# Changing an antibody Fv against a Leptospira immunity protein

A phenylalanine on one helix stood out in the binding site of the target, an Immunity protein 63 domain-containing protein from Leptospira. The starting antibody Fv gathered its heavy-chain N-terminus, CDR-H1 and CDR-H3 around this ring. All structures and binding outcomes described here came from computation, and none was measured.

Target sequence: MKPNTIISQVKKKLQELNVSISISSNLEEEGLCVDKDFWGYYHFKYIERGKASTDRKTKDPNDIFYWLYQSATFENACKYELIHRIEKQDFRRILFEKQLSLLKSIGIEYYERRKKEISDTLVNYPYSDSV

Starting design: VH: EVKLEESGGGLVQPGGSMKLSCAASGFFIGFFQMDWVRQSPEKGLEWVAEIRFYYRVWAIHYAESVKGRFTVSRDDSKSSVYLQMNSLRAEDTGIYYCSGLLYGYWGQGTLVTVSA VL: QVVLTQSPGIMSASPGEKVTITCSASSSADEMYWFQQKPGTSPKLWIYSASNLVSGVPARFRGSGSGTSYSLTISRMEAEDAATYYCQQSSSSTRTFGGGTKLEIK

Antibody residues carry H: for the heavy chain or L: for the light chain, and residues without a prefix belong to the target. Numbering is sequential along each chain.

The phenylalanine was Phe91. Elsewhere, CDR-H2 lay against strand residues including Phe44, Tyr46 and Thr54, while the light chain met the helical Lys79, Leu82 and Ile83. Each design was made from, and compared with, the best one so far, called the baseline.

## Design 1: H:tryptophan 58 to valine

Changing H:tryptophan 58 to valine in CDR-H2 made computed binding go up. The tryptophan had formed a backbone hydrogen bond to Thr54. Valine kept it and added one to Ser53, although H:Tyr105 lost its bond to Arg85. Beta-branched residues favor an extended backbone, which may have helped the loop lie along the target strand. This design became the baseline.

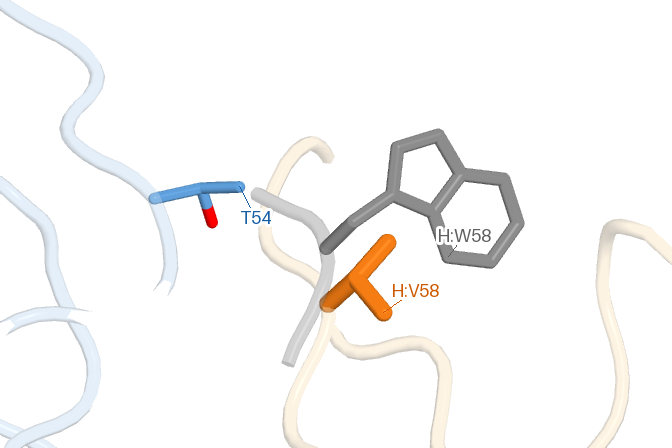
H:tryptophan 58 to valine beside Thr54, with the old side chain in gray, the new one in orange and the target in blue. In every panel, a dashed line is a polar contact in that particular model; the text counts only contacts that most of the models share.

## Design 2: H:tyrosine 55 to serine

With H:tyrosine 55 changed to serine, also in CDR-H2, predicted affinity was higher. The tyrosine had rested against Tyr66, Trp67, Gln70 and Glu117, hydrogen bonding to the last. Serine gave up Tyr66 and Glu117 but stayed against Trp67. Its hydroxyl bonded to Gln70, Ser71 and the Trp67 backbone, and its own backbone gained a bond to Arg56. A small polar group probably suited this spot better than a ring. The change was kept.

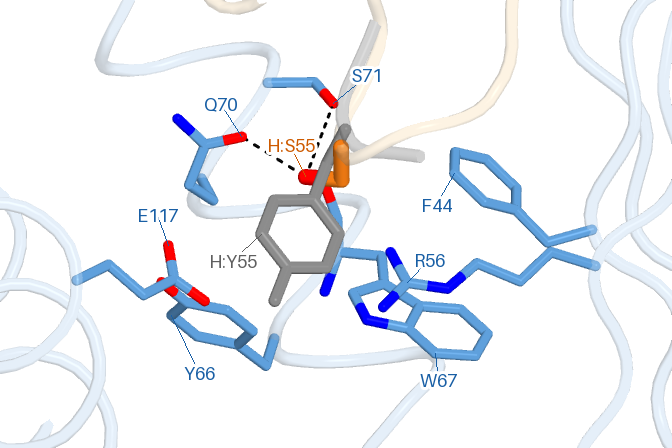
H:tyrosine 55 to serine, with Tyr66, Trp67, Gln70, Ser71 and Glu117.

## Design 3: H:serine 55 to leucine

Taking H:serine 55 to leucine left predicted binding much weaker. Leucine touched Phe44, Trp67, Gln70 and Ser71 and retained the backbone bond to Arg56, but it could not reproduce the bonds of the hydroxyl. Nearby, H:Val57 lost contact with Lys45. Extra hydrophobic contact was apparently a poor exchange for the polar network, and the baseline kept its serine.

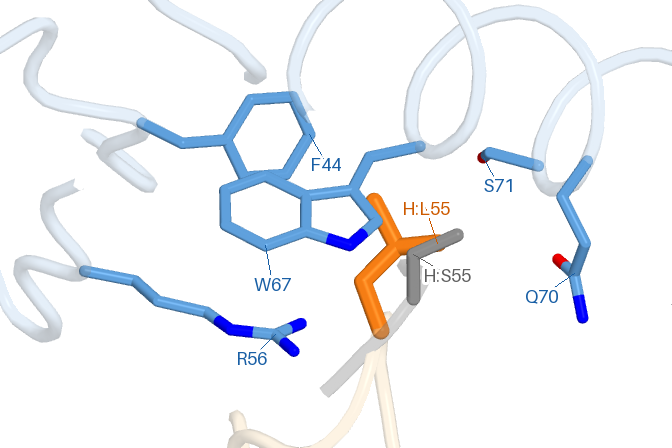
H:serine 55 to leucine among Phe44, Arg56, Trp67, Gln70 and Ser71.

## Design 4: H:phenylalanine 27 to proline and H:tyrosine 103 to serine

Together, H:phenylalanine 27 to proline in CDR-H1 and H:tyrosine 103 to serine in CDR-H3 were predicted to be strongly deleterious. Proline preserved the contact with Arg92 and added Phe91, but its neighbors lost ground: H:Gly26 no longer bonded to Arg92, and H:Phe28 left Tyr125. H:Ser103 held the backbone bond to Arg85 while losing the tyrosine's packing against Phe91.

A distorted CDR-H1, the missing ring in CDR-H3 or both could have been responsible. Neither change was carried forward.

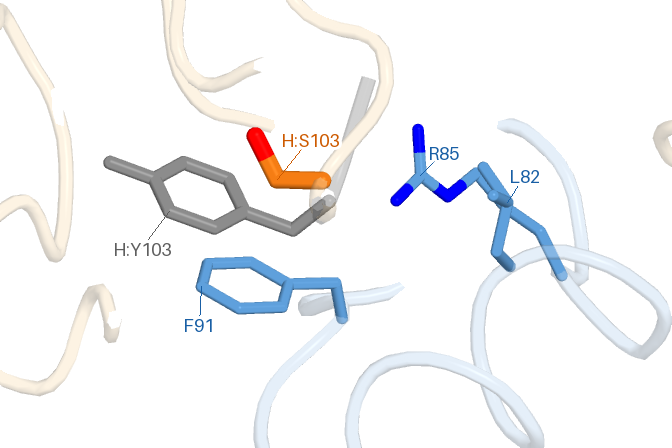
H:tyrosine 103 to serine, shown with Leu82, Arg85 and Phe91.

## Design 5: H:arginine 52 to aspartate and L:serine 55 to phenylalanine

The design combining H:arginine 52 to aspartate in CDR-H2 with L:serine 55 to phenylalanine in CDR-L2 was far inferior by the score. In the baseline, H:Arg52 formed a salt bridge with Glu75. L:Ser55 sat against Ile83 and Arg85 and bonded to the backbones of Leu82 and Arg85.

The new complex could not be modelled reliably, so its contacts were unknown. Repulsion between aspartate and Glu75 was one plausible cause, and crowding by phenylalanine another. Both changes were dropped.

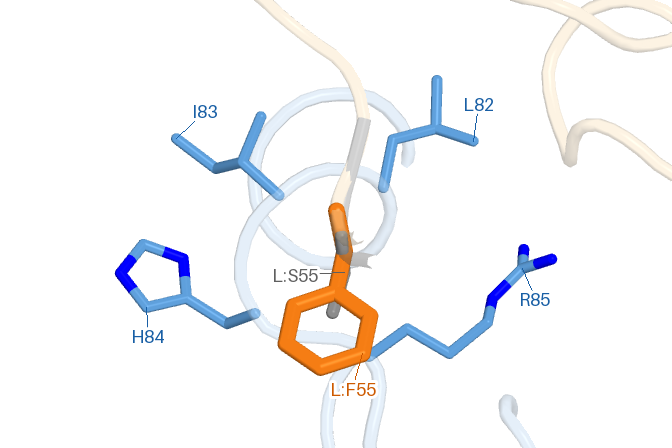
L:serine 55 to phenylalanine, with Leu82, Ile83, His84 and Arg85.

## Design 6: H:arginine 52 to histidine

The change of H:arginine 52 to histidine was predicted to be beneficial. A hydrogen bond to Glu75 replaced the salt bridge, and H:Ser55 lost its backbone bond to Ser71. These contacts did not readily explain the gain, though a shorter, less flexible side chain may have engaged Glu75 at a lower conformational cost. Histidine joined the baseline.

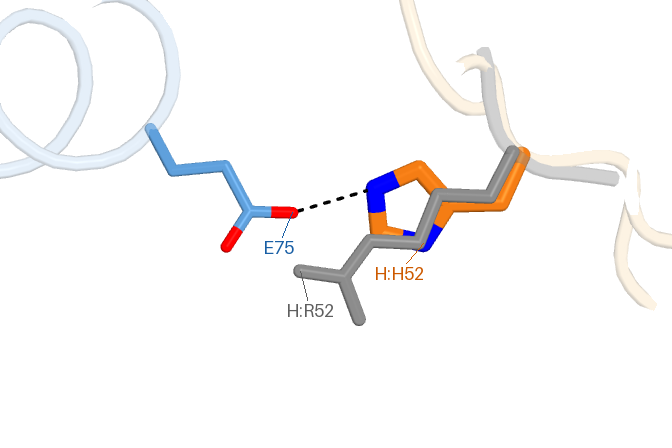
H:arginine 52 to histidine next to Glu75.

## Design 7: H:glycine 104 to serine

When H:glycine 104 was changed to serine in CDR-H3, computed binding went down. Glycine had only grazed Leu82 and Arg85, whereas serine hydrogen bonded to Arg85. H:Leu101 and H:Leu102 also gained packing, but CDR-H1 contacts shifted: H:Gly26 lost its bond to Arg92, H:Phe27 traded Arg92 for Phe91, and H:Phe31 lost Phe96. The added side chain may have disturbed how the two loops sat together. Glycine was retained.

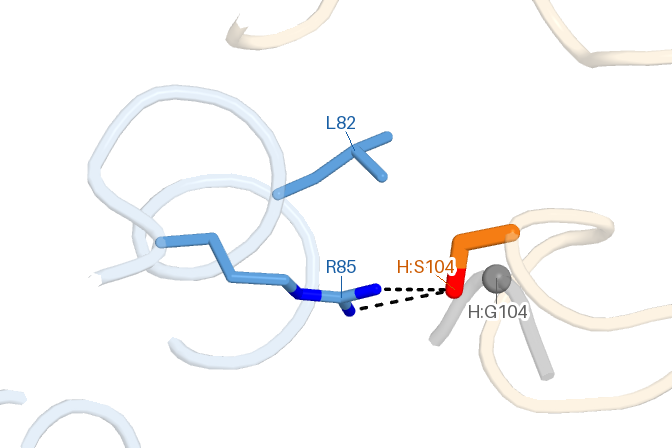
H:glycine 104 to serine near Leu82 and Arg85.

## Design 8: H:phenylalanine 28 to proline

Changing H:phenylalanine 28 to proline in CDR-H1 gave much lower predicted affinity. Like the phenylalanine, proline touched Tyr125, and it also reached Arg92. However, H:Phe31 came away from Phe96 and Arg114, and H:His52 lost its bond to Glu75. Proline restricts the backbone and may have displaced the rest of the loop. The baseline stood.

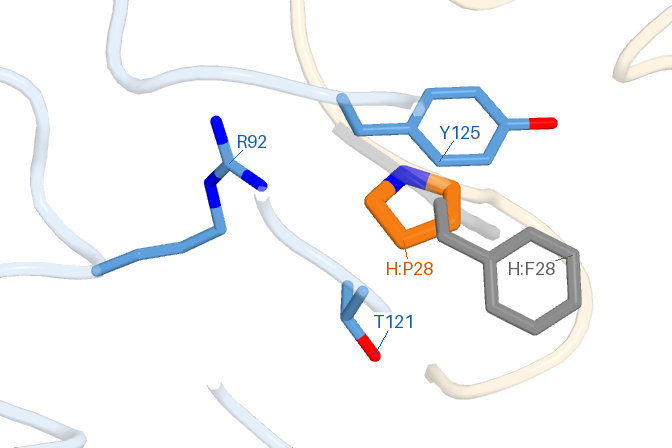
H:phenylalanine 28 to proline, with Arg92, Thr121 and Tyr125.

## Design 9: H:phenylalanine 31 to glycine

After H:phenylalanine 31 was changed to glycine, computed binding went down sharply. This CDR-H1 ring had nestled among Phe74, Phe96, Arg114 and Thr121, while glycine managed only a faint contact with Phe74. Removing the ring probably left a largely hydrophobic space unfilled and made the loop more flexible. The change was discarded.

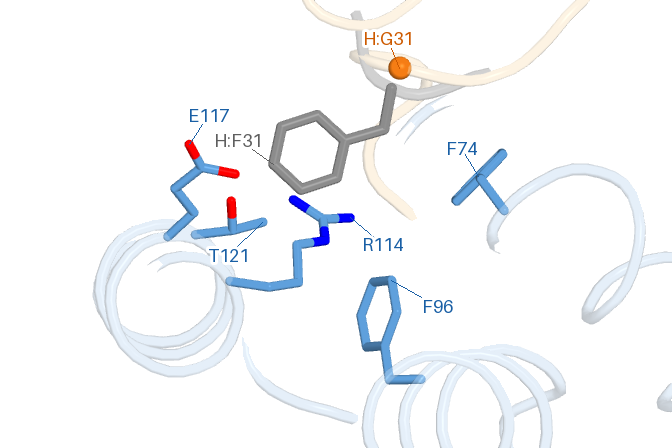
H:phenylalanine 31 to glycine amid Phe74, Phe96, Arg114, Glu117 and Thr121.

## Design 10: H:phenylalanine 53 to threonine and L:serine 92 to leucine

Pairing H:phenylalanine 53 to threonine in CDR-H2 with L:serine 92 to leucine in CDR-L3 made predicted binding stronger. Neither H:Phe53 nor H:Thr53 touched the target consistently, and nor did L:Ser92. Leucine reached Glu30 and Tyr46, and H:Ser55 gained hydrogen bonding to Ser71.

New nonpolar contact with the Tyr46 ring offered a likely explanation, but an indirect effect of threonine on CDR-H2 could not be separated from it. Both changes entered the baseline.

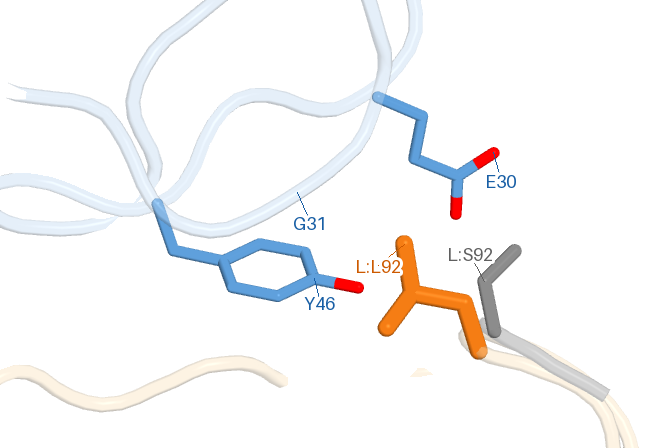
L:serine 92 to leucine beside Glu30, Gly31 and Tyr46.

## Design 11: H:phenylalanine 28 to proline

On the updated baseline, H:phenylalanine 28 to proline was predicted to be highly deleterious. Proline added Arg92 and Thr121 to the existing Tyr125 contact, yet H:Phe31 lost Phe96 and Arg114, as in design 8. L:Leu92 also lost Glu30. The recurring loss suggested that H:Phe28 helped maintain the loop shape that seated H:Phe31. Phenylalanine stayed.

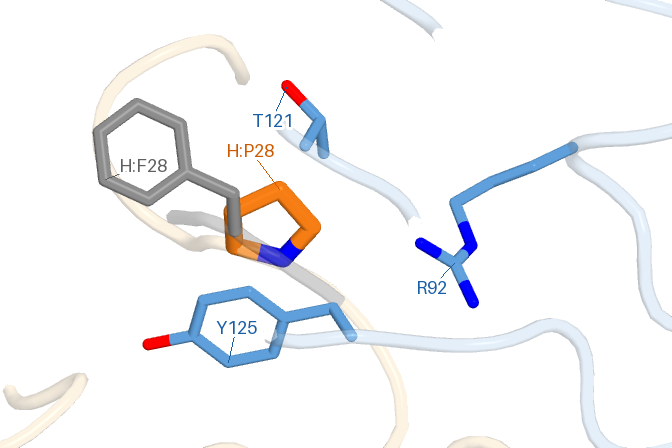
H:phenylalanine 28 to proline alongside Arg92, Thr121 and Tyr125.

## Design 12: H:glycine 104 to serine

Applied to the same baseline, H:glycine 104 to serine was inferior by the score. A hydrogen bond to Arg85 again replaced glycine's glancing contacts, and H:Leu101 and H:Leu102 gained packing. As in design 7, H:Gly26 and H:Phe27 both lost Arg92, so the local gains seemed to come at the expense of CDR-H1. The change was not adopted.

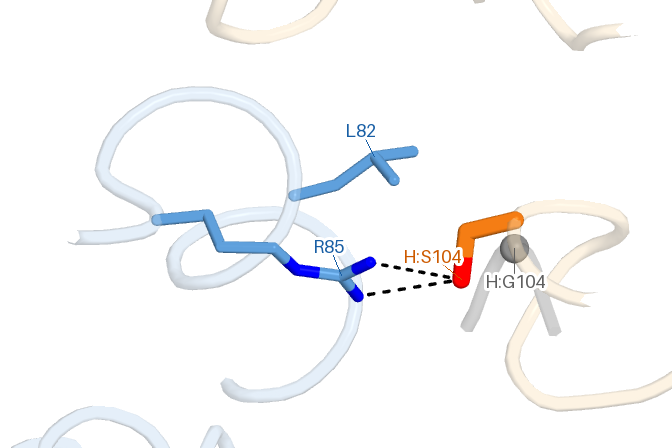
H:glycine 104 to serine, shown with Leu82 and Arg85.

## Design 13: H:valine 58 to isoleucine

Changing H:valine 58 to isoleucine was predicted to be neutral. Both residues made backbone hydrogen bonds to Ser53 and Thr54. Both are also beta-branched, which fitted the idea that this position worked through its main chain and had little use for an extra carbon. Valine remained in the baseline.

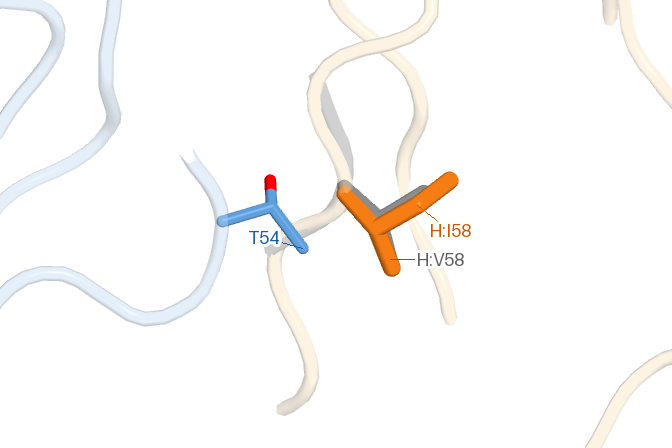
H:valine 58 to isoleucine next to Thr54.

## Design 14: H:serine 55 to arginine

With H:serine 55 changed to arginine, predicted binding was far weaker. Serine's hydrogen bonds to Arg56, Trp67, Gln70 and Ser71 disappeared, along with its packing against Phe44 and Trp67. The new side chain leaned on Gln70 and brought a positive charge close to the target's Arg56. Lost bonds, bulk and repulsion probably all contributed, and serine was kept.

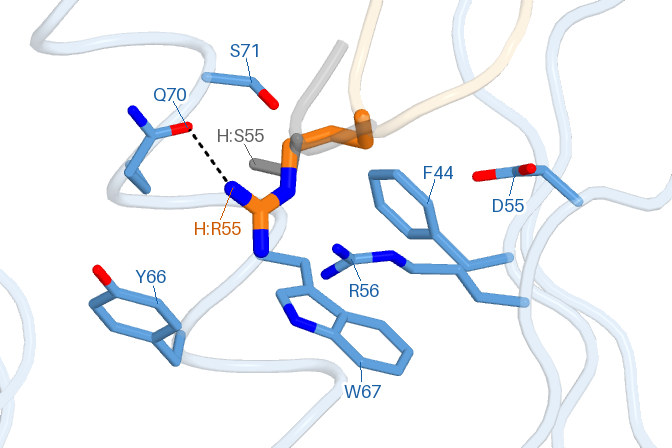
H:serine 55 to arginine, with Phe44, Arg56, Trp67, Gln70 and Ser71.

## The final design and what the predictions favored

Design 10 was the best overall, with much stronger predicted binding than the start and a confidently modelled interface. It carried H:arginine 52 to histidine, H:phenylalanine 53 to threonine, H:tyrosine 55 to serine, H:tryptophan 58 to valine and L:serine 92 to leucine.

Final design: VH: EVKLEESGGGLVQPGGSMKLSCAASGFFIGFFQMDWVRQSPEKGLEWVAEIHTYSRVVAIHYAESVKGRFTVSRDDSKSSVYLQMNSLRAEDTGIYYCSGLLYGYWGQGTLVTVSA VL: QVVLTQSPGIMSASPGEKVTITCSASSSADEMYWFQQKPGTSPKLWIYSASNLVSGVPARFRGSGSGTSYSLTISRMEAEDAATYYCQQSSLSTRTFGGGTKLEIK

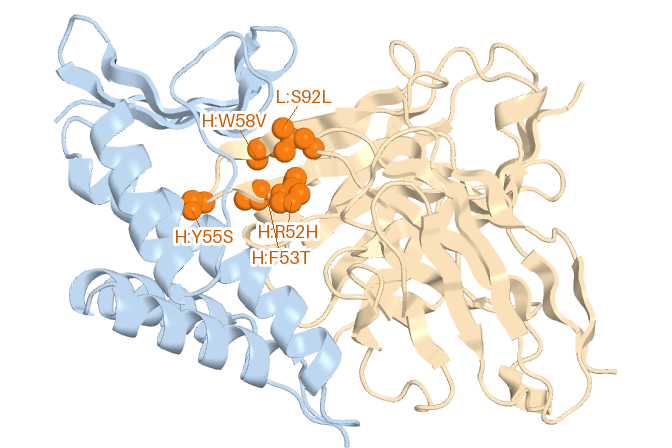
The whole final complex, with the target in pale blue, the binder in pale orange and side chains that differ from the start as orange spheres.

On the target's helices, the predictions favored aromatic side chains, most clearly H:Phe31 against Phe74 and Phe96, and H:Phe28 against Tyr125. H:Phe32, H:Tyr103 and H:Tyr105 covered Phe91, while L:Glu31, L:Tyr48 and L:Ser55 held the stretch from Lys79 to Arg85, although none of these was changed alone.

In CDR-H2, they favored compact residues: serine at H:55 for the polar network around Gln70 and Ser71, valine or isoleucine at H:58 along the strand, and histidine at H:52 facing Glu75. Leucine at L:92, against Tyr46, was favored in combination with threonine at H:53.

The predictions argued against bulky or positive side chains at H:55, proline at H:28, removal of the ring at H:31 and serine in place of glycine at H:104. The paired changes of designs 4 and 5 were also disfavored. New contacts tended not to raise predicted affinity when CDR-H1 lost its hold on Arg92 or Phe96 in return.